Designing a binder for a mixed-chemistry site on an adenylyltransferase

This site asks a binder to solve several chemical problems at once. One edge is acidic and calls for positive charge, a neighbouring patch is aromatic and greasy, and a strand region rich in glycine offers backbone to bond with but few side chains to hold. The target is a probable nicotinate-nucleotide adenylyltransferase from Actinomycetota, and the binder is a 69-residue helical miniprotein. Everything below, structures and outcomes alike, is computed; nothing here was measured in an assay.

Target sequence: MGVKNSGSELGGPERGPVSYQSSLGCRNRFGVERVGRDSRGIGRPSRELEKFVLTGPEQGKCPAVDSADVSGRASNPRIGLFGGTFDPPHVGHLVTAVNVRHALGLDRVVLMVANVPWQKEGQRSITPASDRLAMVTAAVRGVPGLEVGTWEIEHGGPSYTADTLAALKVANPDAEFFTIVGDDAAAGLETWERFEDVVNLSRIVVVDRPGAPVELPSGIDWLRVEVPRLEVSSTDLRARFRDGRPLDYLVTDSVLAVIRERGLYASEGVR

Starting binder: SEEELRKAWRETAKQMRKLYDKYMAEGSLTDEEEEEFDRLEEEYERLGQRLHGPNFRFNPLLIQGISDW

Computed backbone of the complex, before any changes:
Amino acid sequence: MGVKNSGSELGGPERGPVSYQSSLGCRNRFGVERVGRDSRGIGRPSRELEKFVLTGPEQGKCPAVDSADVSGRASNPRIGLFGGTFDPPHVGHLVTAVNVRHALGLDRVVLMVANVPWQKEGQRSITPASDRLAMVTAAVRGVPGLEVGTWEIEHGGPSYTADTLAALKVANPDAEFFTIVGDDAAAGLETWERFEDVVNLSRIVVVDRPGAPVELPSGIDWLRVEVPRLEVSSTDLRARFRDGRPLDYLVTDSVLAVIRERGLYASEGVR
Amino acid sequence: SEEELRKAWRETAKQMRKLYDKYMAEGSLTDEEEEEFDRLEEEYERLGQRLHGPNFRFNPLLIQGISDW
């Protein structure tokens, strides 16, 4: 590989408990998601031969909300965009997404899986995008308001948030987008490809750690959200795979199942 | 001036993206281009440290415009 990447993750570590939820996914405008898993049935769903069938009524439906739109027309959607490598996704990501959704009253947060992050020669291999997508899909299954985004993988090439937002806005012209970044990333945000488009197409949401807010560049209307601080990072989790330390409660059971089924990280650890 | 530093910082990022985009299109960089990328990475981090303090670190995801988590 000729492209040099530093490969390091700058997101802060986060720790704390995680709620485990599993449910069928739904198709959304950010991509196609197929989910046929049923971890509770004795008789396996006969639909395993028809993996493309989704049954919304069998899944816990979204409760009737007390929204004011009794005409059958919903208010404009408020959508968080949470981009990342997710190698692997962990409870720090999920806690952040859930808490940002709550704090800002978002209808959903899309965990948008990056297609090809840069990597320096000699740095670790980045897990293939299809495997990272499978892990994020499993991570959000059954968590109200969290979705996986596939657009960057399906578009191909470099993952630039300005392109993602432009495409999402075309597909969802009435939606209000919220680009979610960690405080470390916020310092360098002005160097993002077409940063002005990112600011024009979305609100920038900076996720602060409790008690240590980061000074931010002036001239941007930052929306700040504080989330529980969890000292969990994908880098540490990959090290745990290498030396056999447990991952229980650091990643969801569904993500662990994907890791095991696909043999991910196996050359680096036991179990 | 600070404005001059920010301009240099953004230009450094733009040059790194040109090399990244070439790699994505062609599948490789020359040894000279890889060395240029290393120099640009060091410059980006140095400028970021001047603007945001000594703990600022280069993260290639920032050049792509992806939040690092």

In the starting model, binder helix 1 sets Arg6 and Arg10 against target Glu190 and Arg17 against target Glu193. Helix 2 adds Tyr44 and His52, while helix 3 and the C-terminal tail run towards the target's strands, ending with binder Trp69 near target Phe82 and His93. Each variant is compared with the template, the best design so far.

1. W9Y/R10N/R17Q changes three helix 1 residues facing the acidic edge. The variant, modelled in complex with the target, is seemingly a weaker binder. In the template, Arg10 and Arg17 form salt bridges with target Glu190 and Glu193, and Trp9 lies across target Gly188, Glu190 and Thr191. Tyr9, Asn10 and Gln17 make only light contacts there. Losing two positive charges opposite acids probably contributes, though the edits can't be separated. The template stays unchanged.

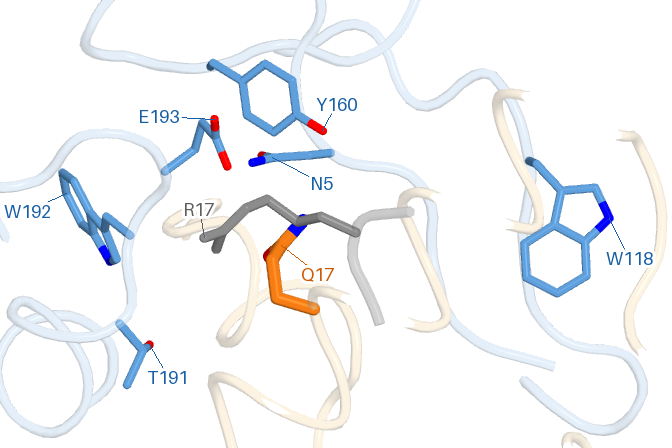
The R17Q edit, with the old side chain in gray, the new one in orange and target residues including Tyr160, Thr191 and Glu193 in blue. The close-ups each come from a single predicted structure, whose polar contacts are dashed; the discussion ignores those that don't recur across predictions.

2. L62N/Q64L edits two helix 3 positions. For this variant, the predicted affinity shows a gain. Leu62 rests on target Ala185; Asn62 does too, and its backbone now hydrogen-bonds to target Trp192. Gln64 gives up side-chain hydrogen bonds to the backbone of target Val116 and Trp118, and Leu64 lies against target Tyr160 instead. A greasy side chain plausibly suits that aromatic ring, but the two edits arrive together. Both carry forward into the template.

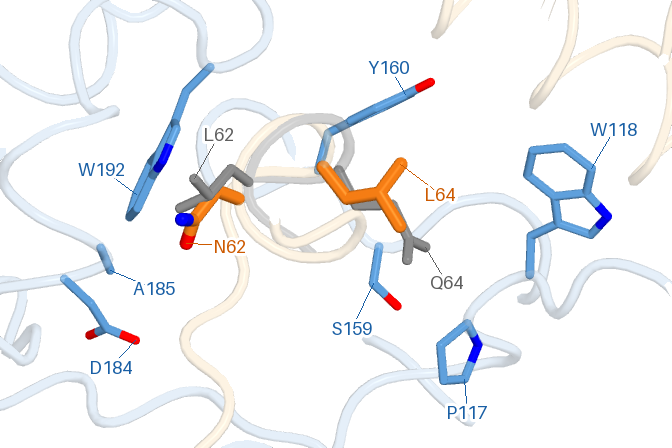
The Q64L and L62N edits beside target residues including Tyr160, Ala185 and Trp192.

3. H52F/R57T touches the end of helix 2 and the loop after it. Given these edits, the model would expect binding that is diminished. The His52 side chain hydrogen-bonds to the backbone of target Ala187; Phe52 only grazes Ala187 and Glu215. Residue 57 has no steady target contact before or after, so the lost polar contact at 52 is the likelier reason. The template is kept.

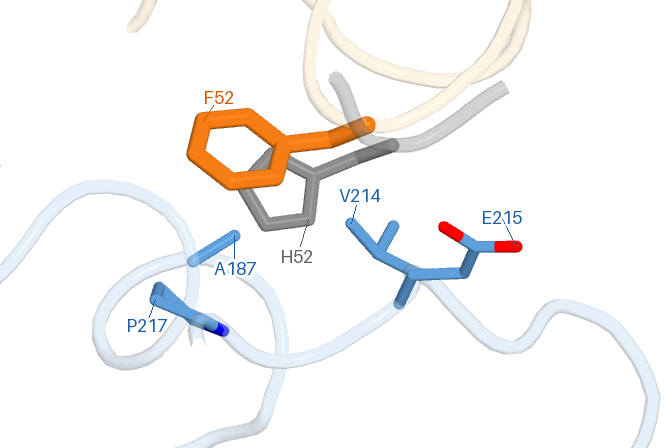
The H52F edit near target Ala187, Val214, Glu215 and Pro217.

4. M24F/N55K/S67M spans helix 1, a loop and the C-terminal tail. My guess, following the model, is that this variant strengthens binding by a large margin. Ser67 has only slight contact with the target's strands, whereas Met67 reaches target Leu81, Gly83, Thr161 and Trp192. Phe24 keeps Met24's contact with target Pro158, and residue 55 touches nothing steadily in either model. The binder also shifts, bringing Tyr20 and Tyr23 onto target Phe30. The added hydrophobic contact at 67 may help, but no single edit earns the credit. All three join the template.

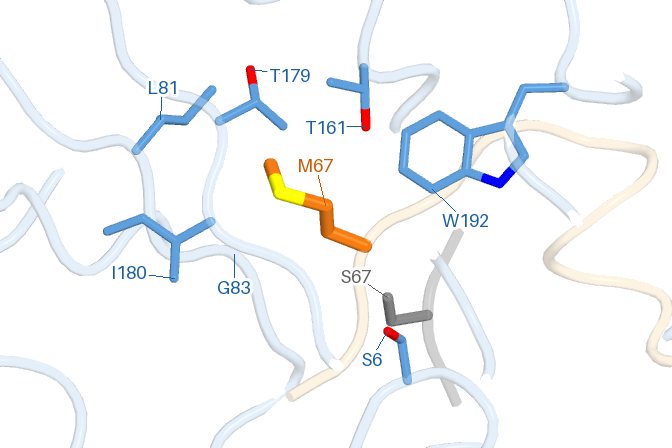
The S67M edit, with the old binder laid onto the new pose, near target Leu81, Gly83, Thr161 and Trp192.

5. I63V/I66V trims two isoleucines, one in helix 3 and one in the following loop. The variant is worth a look because it impairs predicted binding to the target. Ile63 shares a backbone hydrogen bond with target Glu193, which Val63 lacks. Ile66 sits against target Trp118, Ser159 and Tyr160; Val66 makes only faint contacts nearby. Valine's smaller side chain may fill the space at 66 less well, though the binder also shifts off target Phe30. The template is unchanged.

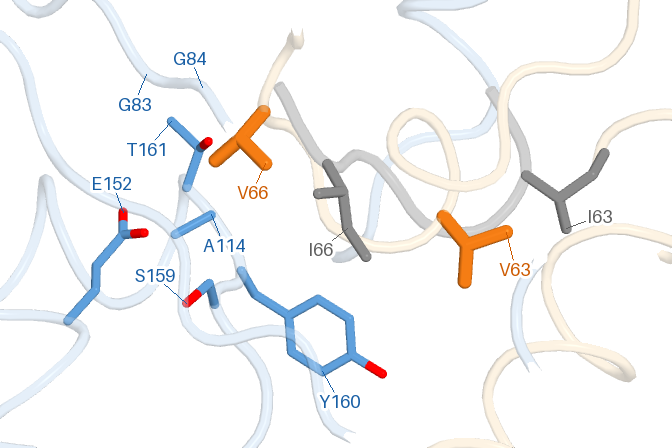
The I66V and I63V edits near target residues including Ala114, Ser159, Tyr160 and Thr161.

6. E34S/N62E pairs a helix 2 edit with one in helix 3. It yields a binder that, compared with the template, is predicted to grip the target far less firmly. The Asn62 side chain hydrogen-bonds to target Trp192 and to the backbone of target Asp184, while its own backbone bonds to Thr191 and Trp192. Glu62 loses these bonds and brings a negative charge close to Asp184, a likely repulsion. Glu34 only brushed target Arg29, and Ser34 touches nothing steadily. The template stands.

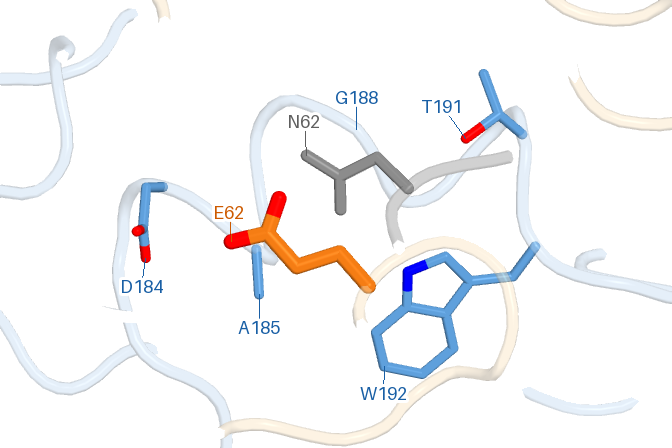
The N62E edit near target Asp184, Ala185, Gly188, Thr191 and Trp192.

7. F37E/F56Y/N62R changes helix 2, a loop and helix 3. Modelled with the target, the variant is seemingly a much weaker binder. Arg62 gains a salt bridge with target Asp184 but loses most of Asn62's hydrogen bonds. Phe37 leaves target Arg29 and Phe30, and Glu37 bonds to Trp118 instead; Tyr56 touches Ala187 more lightly than Phe56 did. A favourable charge at 62 evidently doesn't offset the other changes in this model, though which matters most is unclear. The template is retained.

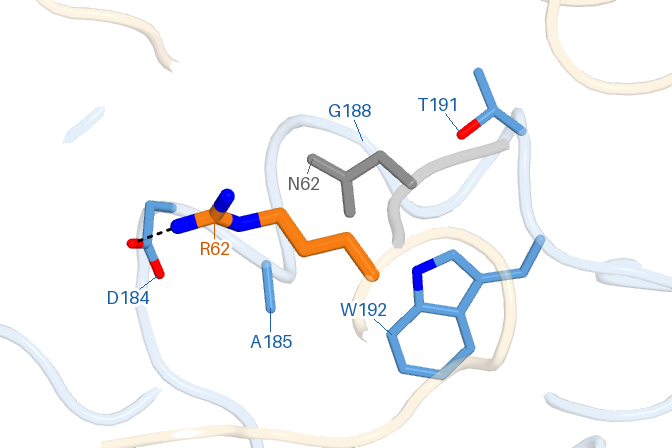
The N62R edit near target Asp184, Ala185, Gly188, Thr191 and Trp192.

8. E26Q/F58W/M67E edits helix 1, a loop and the tail. The predicted affinity of this variant shows a loss. Met67's contacts with target Leu81, Thr161 and Trp192 disappear; Glu67 instead lies near Phe82 and Val181, and its side chain bonds to the backbone of Gly182. A charged group probably suits this largely hydrophobic spot poorly, despite the new hydrogen bonds. Position 26 has no steady contact in either model, and 58 had only a slight one. The template remains as it was.

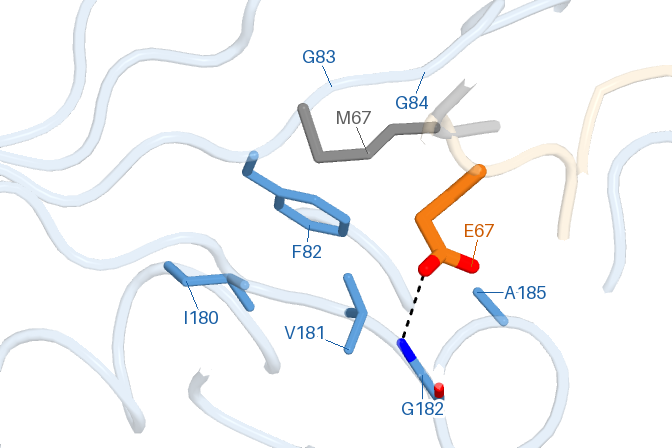
The M67E edit near target residues including Phe82, Gly83, Val181 and Gly182.

9. F24H/W69A pairs a helix 1 edit with one at the C-terminal residue. Given these edits, the model would expect diminished binding. Trp69 spans target Phe82, Thr96, Ile180, Val181 and Val207; Ala69 keeps the Phe82 contact and the backbone bonds to Gly83 and His93, but little else. His24 still meets target Pro158. The lost aromatic bulk at 69 is a reasonable explanation, although the binder's shift away from Phe30 muddies it. The template is kept.

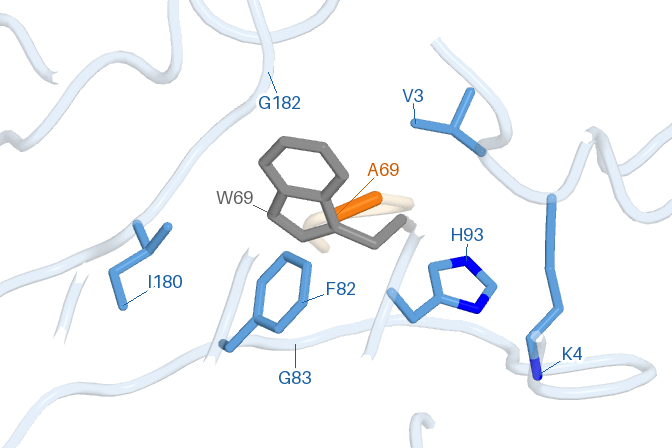
The W69A edit near target residues including Phe82, Gly83, His93 and Ile180.

10. R17K/E34Q/F37L makes one edit in helix 1 and two in helix 2. My guess from the model is that this variant weakens binding. Lys17 keeps the salt bridge with target Glu193 but loses Arg17's side-chain hydrogen bond to the backbone of Thr191. Leu37 no longer reaches target Arg29 or Phe30, and residue 34 is marginal in both models. Positive charge alone may not replace arginine's extra hydrogen bond, but Phe37's lost contacts could matter as much. The template is unchanged.

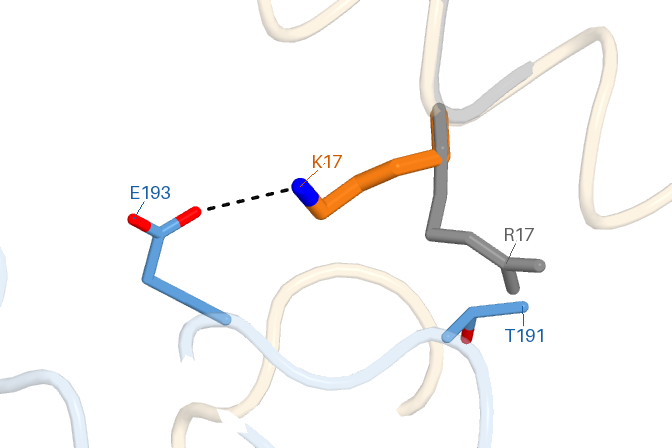
The R17K edit, with the old binder laid onto the new pose, near target Thr191 and Glu193.

11. D38E/H52P alters the middle and end of helix 2. The variant is worth a look because it impairs predicted binding to the target. Asp38 pairs with target Arg29, while Glu38 lies against Lys120 without a salt bridge. Pro52 has no steady contact where His52 met Ala187. Proline cannot supply the polar side-chain bond that histidine made, a plausible part of the loss. The template stays.

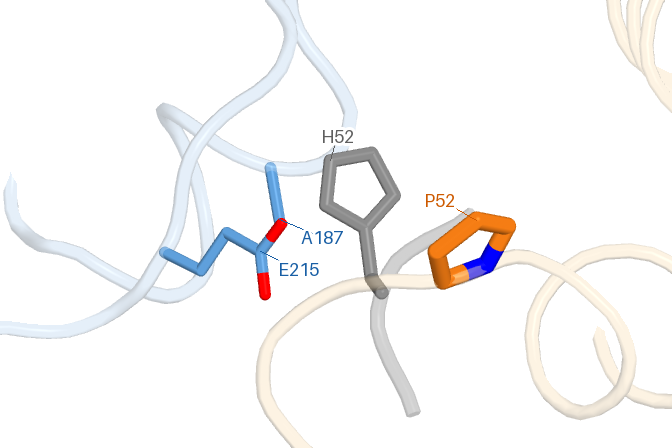
The H52P edit near target Ala187 and Glu215.

12. R10H/L61D/I66M edits helix 1, helix 3 and the loop beyond. It yields a binder predicted to grip the target far less firmly than the template. His10 still hydrogen-bonds to target Glu190 but lacks Arg10's salt bridge. Asp61 gains a backbone bond to Trp192. Met66 swaps target Trp118, Ser159 and Tyr160 for Ala114, a likely cost at that position. The contacts don't show which edit accounts for so large a drop, and the template is retained.

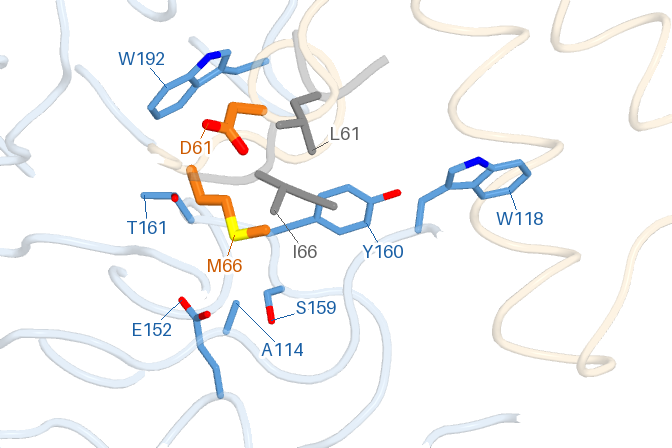
The I66M and L61D edits near target residues including Ala114, Trp118, Tyr160 and Trp192.

13. Y20A/L64K combines a helix 1 edit with one in helix 3. Modelled in complex, the variant is seemingly a far weaker binder. The Tyr20 side chain bonds to the backbone of target Arg29 and lies against Phe30; Ala20 reaches neither, probably because it is too small. Lys64 still meets target Tyr160 and adds Trp118 and Ser159, so contact alone does not condemn it. Asn62 also loses bonds to Asp184 and Thr191. The template stands.

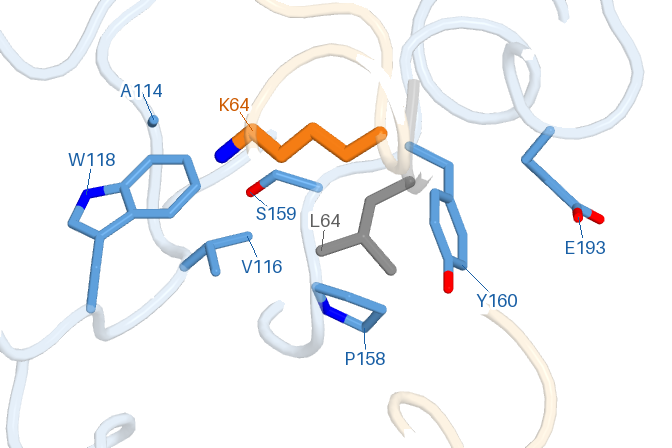
The L64K edit near target residues including Trp118, Ser159, Tyr160 and Glu193.

14. R10M/A25R/E34S makes two edits in helix 1 and one in helix 2. For this variant, the predicted affinity shows a large loss. Met10 still lies against target Glu190 but cannot form Arg10's salt bridge. Residue 25 has no steady contact before or after, and Glu34 had only a faint one, so the lost charge at 10 is the leading suspect. Tyr20 also leaves Phe30 as the binder shifts. The template is unchanged.

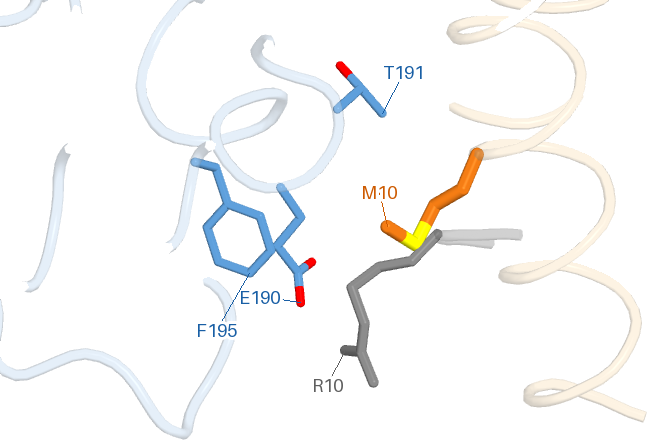
The R10M edit near target Glu190, Thr191 and Phe195.

15. F58H/P60A/M67I edits a loop, the start of helix 3 and the tail. Given these edits, the model would expect binding that is essentially unaltered. Ile67 keeps Met67's contacts with target Leu81, Gly83, Thr161 and Trp192, adding Thr179. Ala60 loses Pro60's contact with Gly31, and His58 loses a slight touch on Arg29. Similar hydrophobic character at 67 may explain the tolerance, even though several bonds to Arg29 vanish. With no predicted gain, the template is kept.

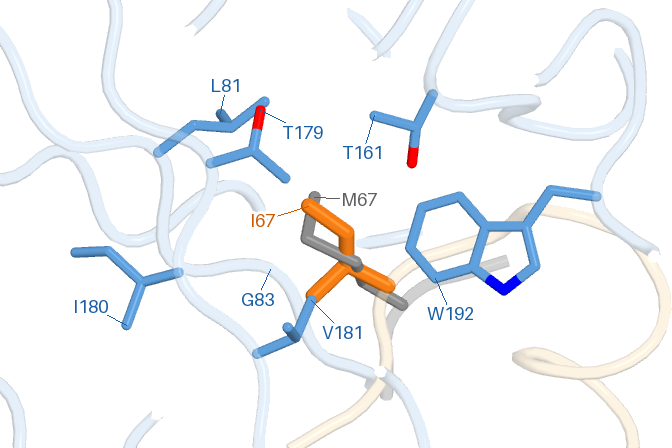
The M67I edit near target residues including Leu81, Thr161, Thr179 and Trp192.

16. R6N/E26Q/F37M makes two edits in helix 1 and one in helix 2. My guess from the model is that this variant weakens binding greatly. Arg6 forms a salt bridge with target Glu190, but Asn6 only skims it. Met37 trades Arg29 and Phe30 for Trp118, and residue 26 remains without steady contact. Loss of charge at 6 and of the aromatic ring at 37 could each contribute. The template remains.

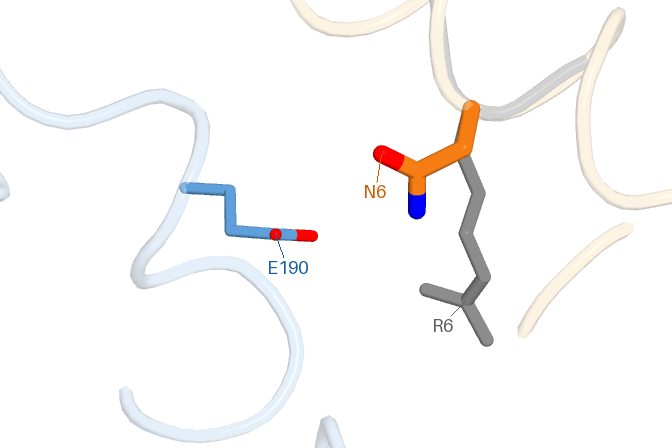
The R6N edit, with the old binder laid onto the new pose, near target Glu190.

17. P60E/N62H/I66V changes two helix 3 positions and the loop beyond. The variant is worth a look because it severely impairs predicted binding to the target. His62 keeps a backbone bond to Trp192 but loses Asn62's side-chain bonds. Val66 retains Ser159 yet gives up Trp118 and Tyr160, and Glu60 leaves Gly31. The smaller side chain at 66 and the lost polar bonds at 62 are both plausible causes. The template is unchanged.

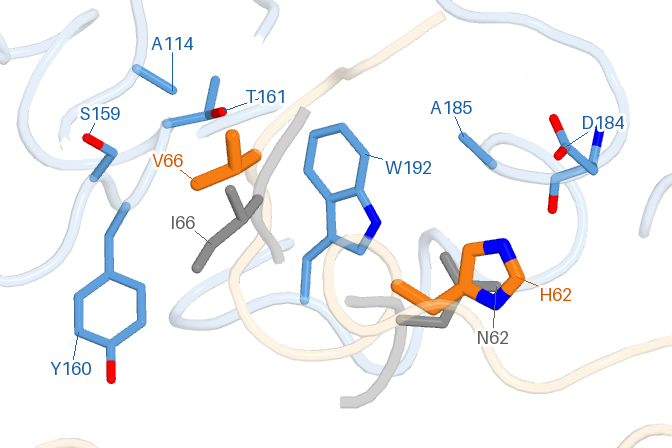
The N62H and I66V edits near target residues including Ser159, Tyr160, Asp184 and Trp192.

18. D38E/L64F pairs a helix 2 edit with one in helix 3. It yields a binder predicted to grip the target less firmly than the template. Glu38 exchanges the salt bridge with target Arg29 for one with Lys120, and Phe64 still lies against Tyr160. Those local contacts don't explain the loss; Tyr20 and Tyr23 leaving Phe30 may be part of it. The template stands.

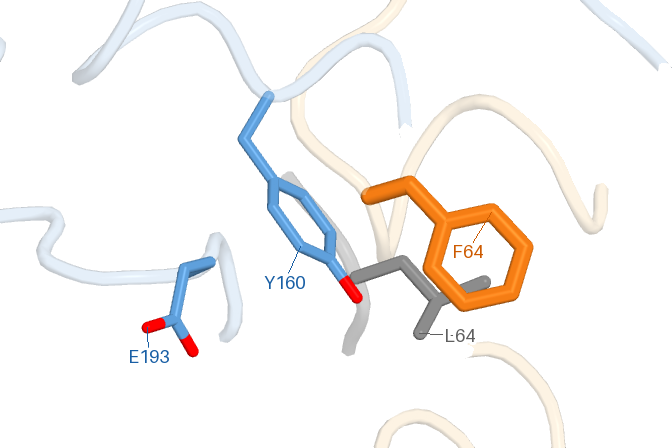
The L64F edit near target Tyr160 and Glu193.

The best design overall is therefore the variant from paragraph 4, which also carries the two edits from paragraph 2. It is predicted to bind far better than the starting design.

Final binder: SEEELRKAWRETAKQMRKLYDKYFAEGSLTDEEEEEFDRLEEEYERLGQRLHGPKFRFNPLNILGIMDW

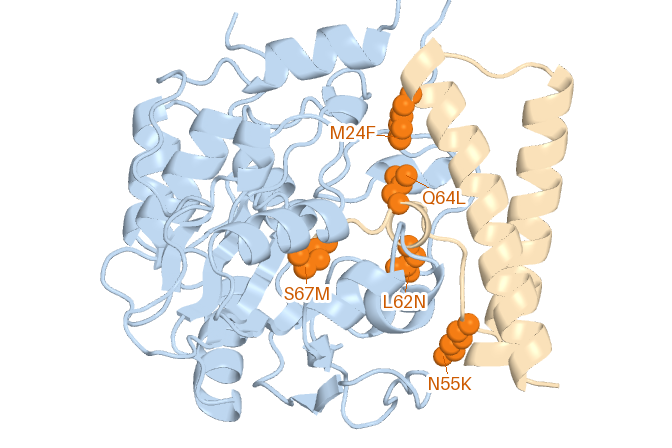
The whole final complex, with the target in pale blue, the binder in pale orange and the side chains that differ from the start as orange spheres.

What does this target want from a binder? The predictions favor arginine at binder positions 6, 10 and 17, facing target Glu190 and Glu193. Neutral replacements appear only in weaker variants, and lysine at 17 also falls short, though always alongside other edits.

The aromatic patch favors Tyr20 and Phe37 near target Phe30, Leu64 against Tyr160, and Ile66 by Trp118 and Tyr160. Glutamate, leucine and methionine at 37 all accompany losses, as do valine and methionine at 66. At the strands, a large aromatic residue suits position 69, and a hydrophobic one suits 67: methionine and isoleucine look interchangeable, while glutamate fares worse.

Polar side chains matter where they reach backbone. His52 is favored beside target Ala187, and Asn62 beside Asp184 and Trp192. Glutamate, arginine and histidine at 62 all accompany large losses, so matching Asp184's charge is not enough. Asp38 is the safer choice near Arg29, but both glutamate tests there are confounded.

The predictions advise against removing positive charge from the acidic edge, placing negative charge near Asp184, or shrinking the side chains that fill the aromatic and strand contacts. Because most edits came in groups, these are preferences to test one at a time, not settled rules.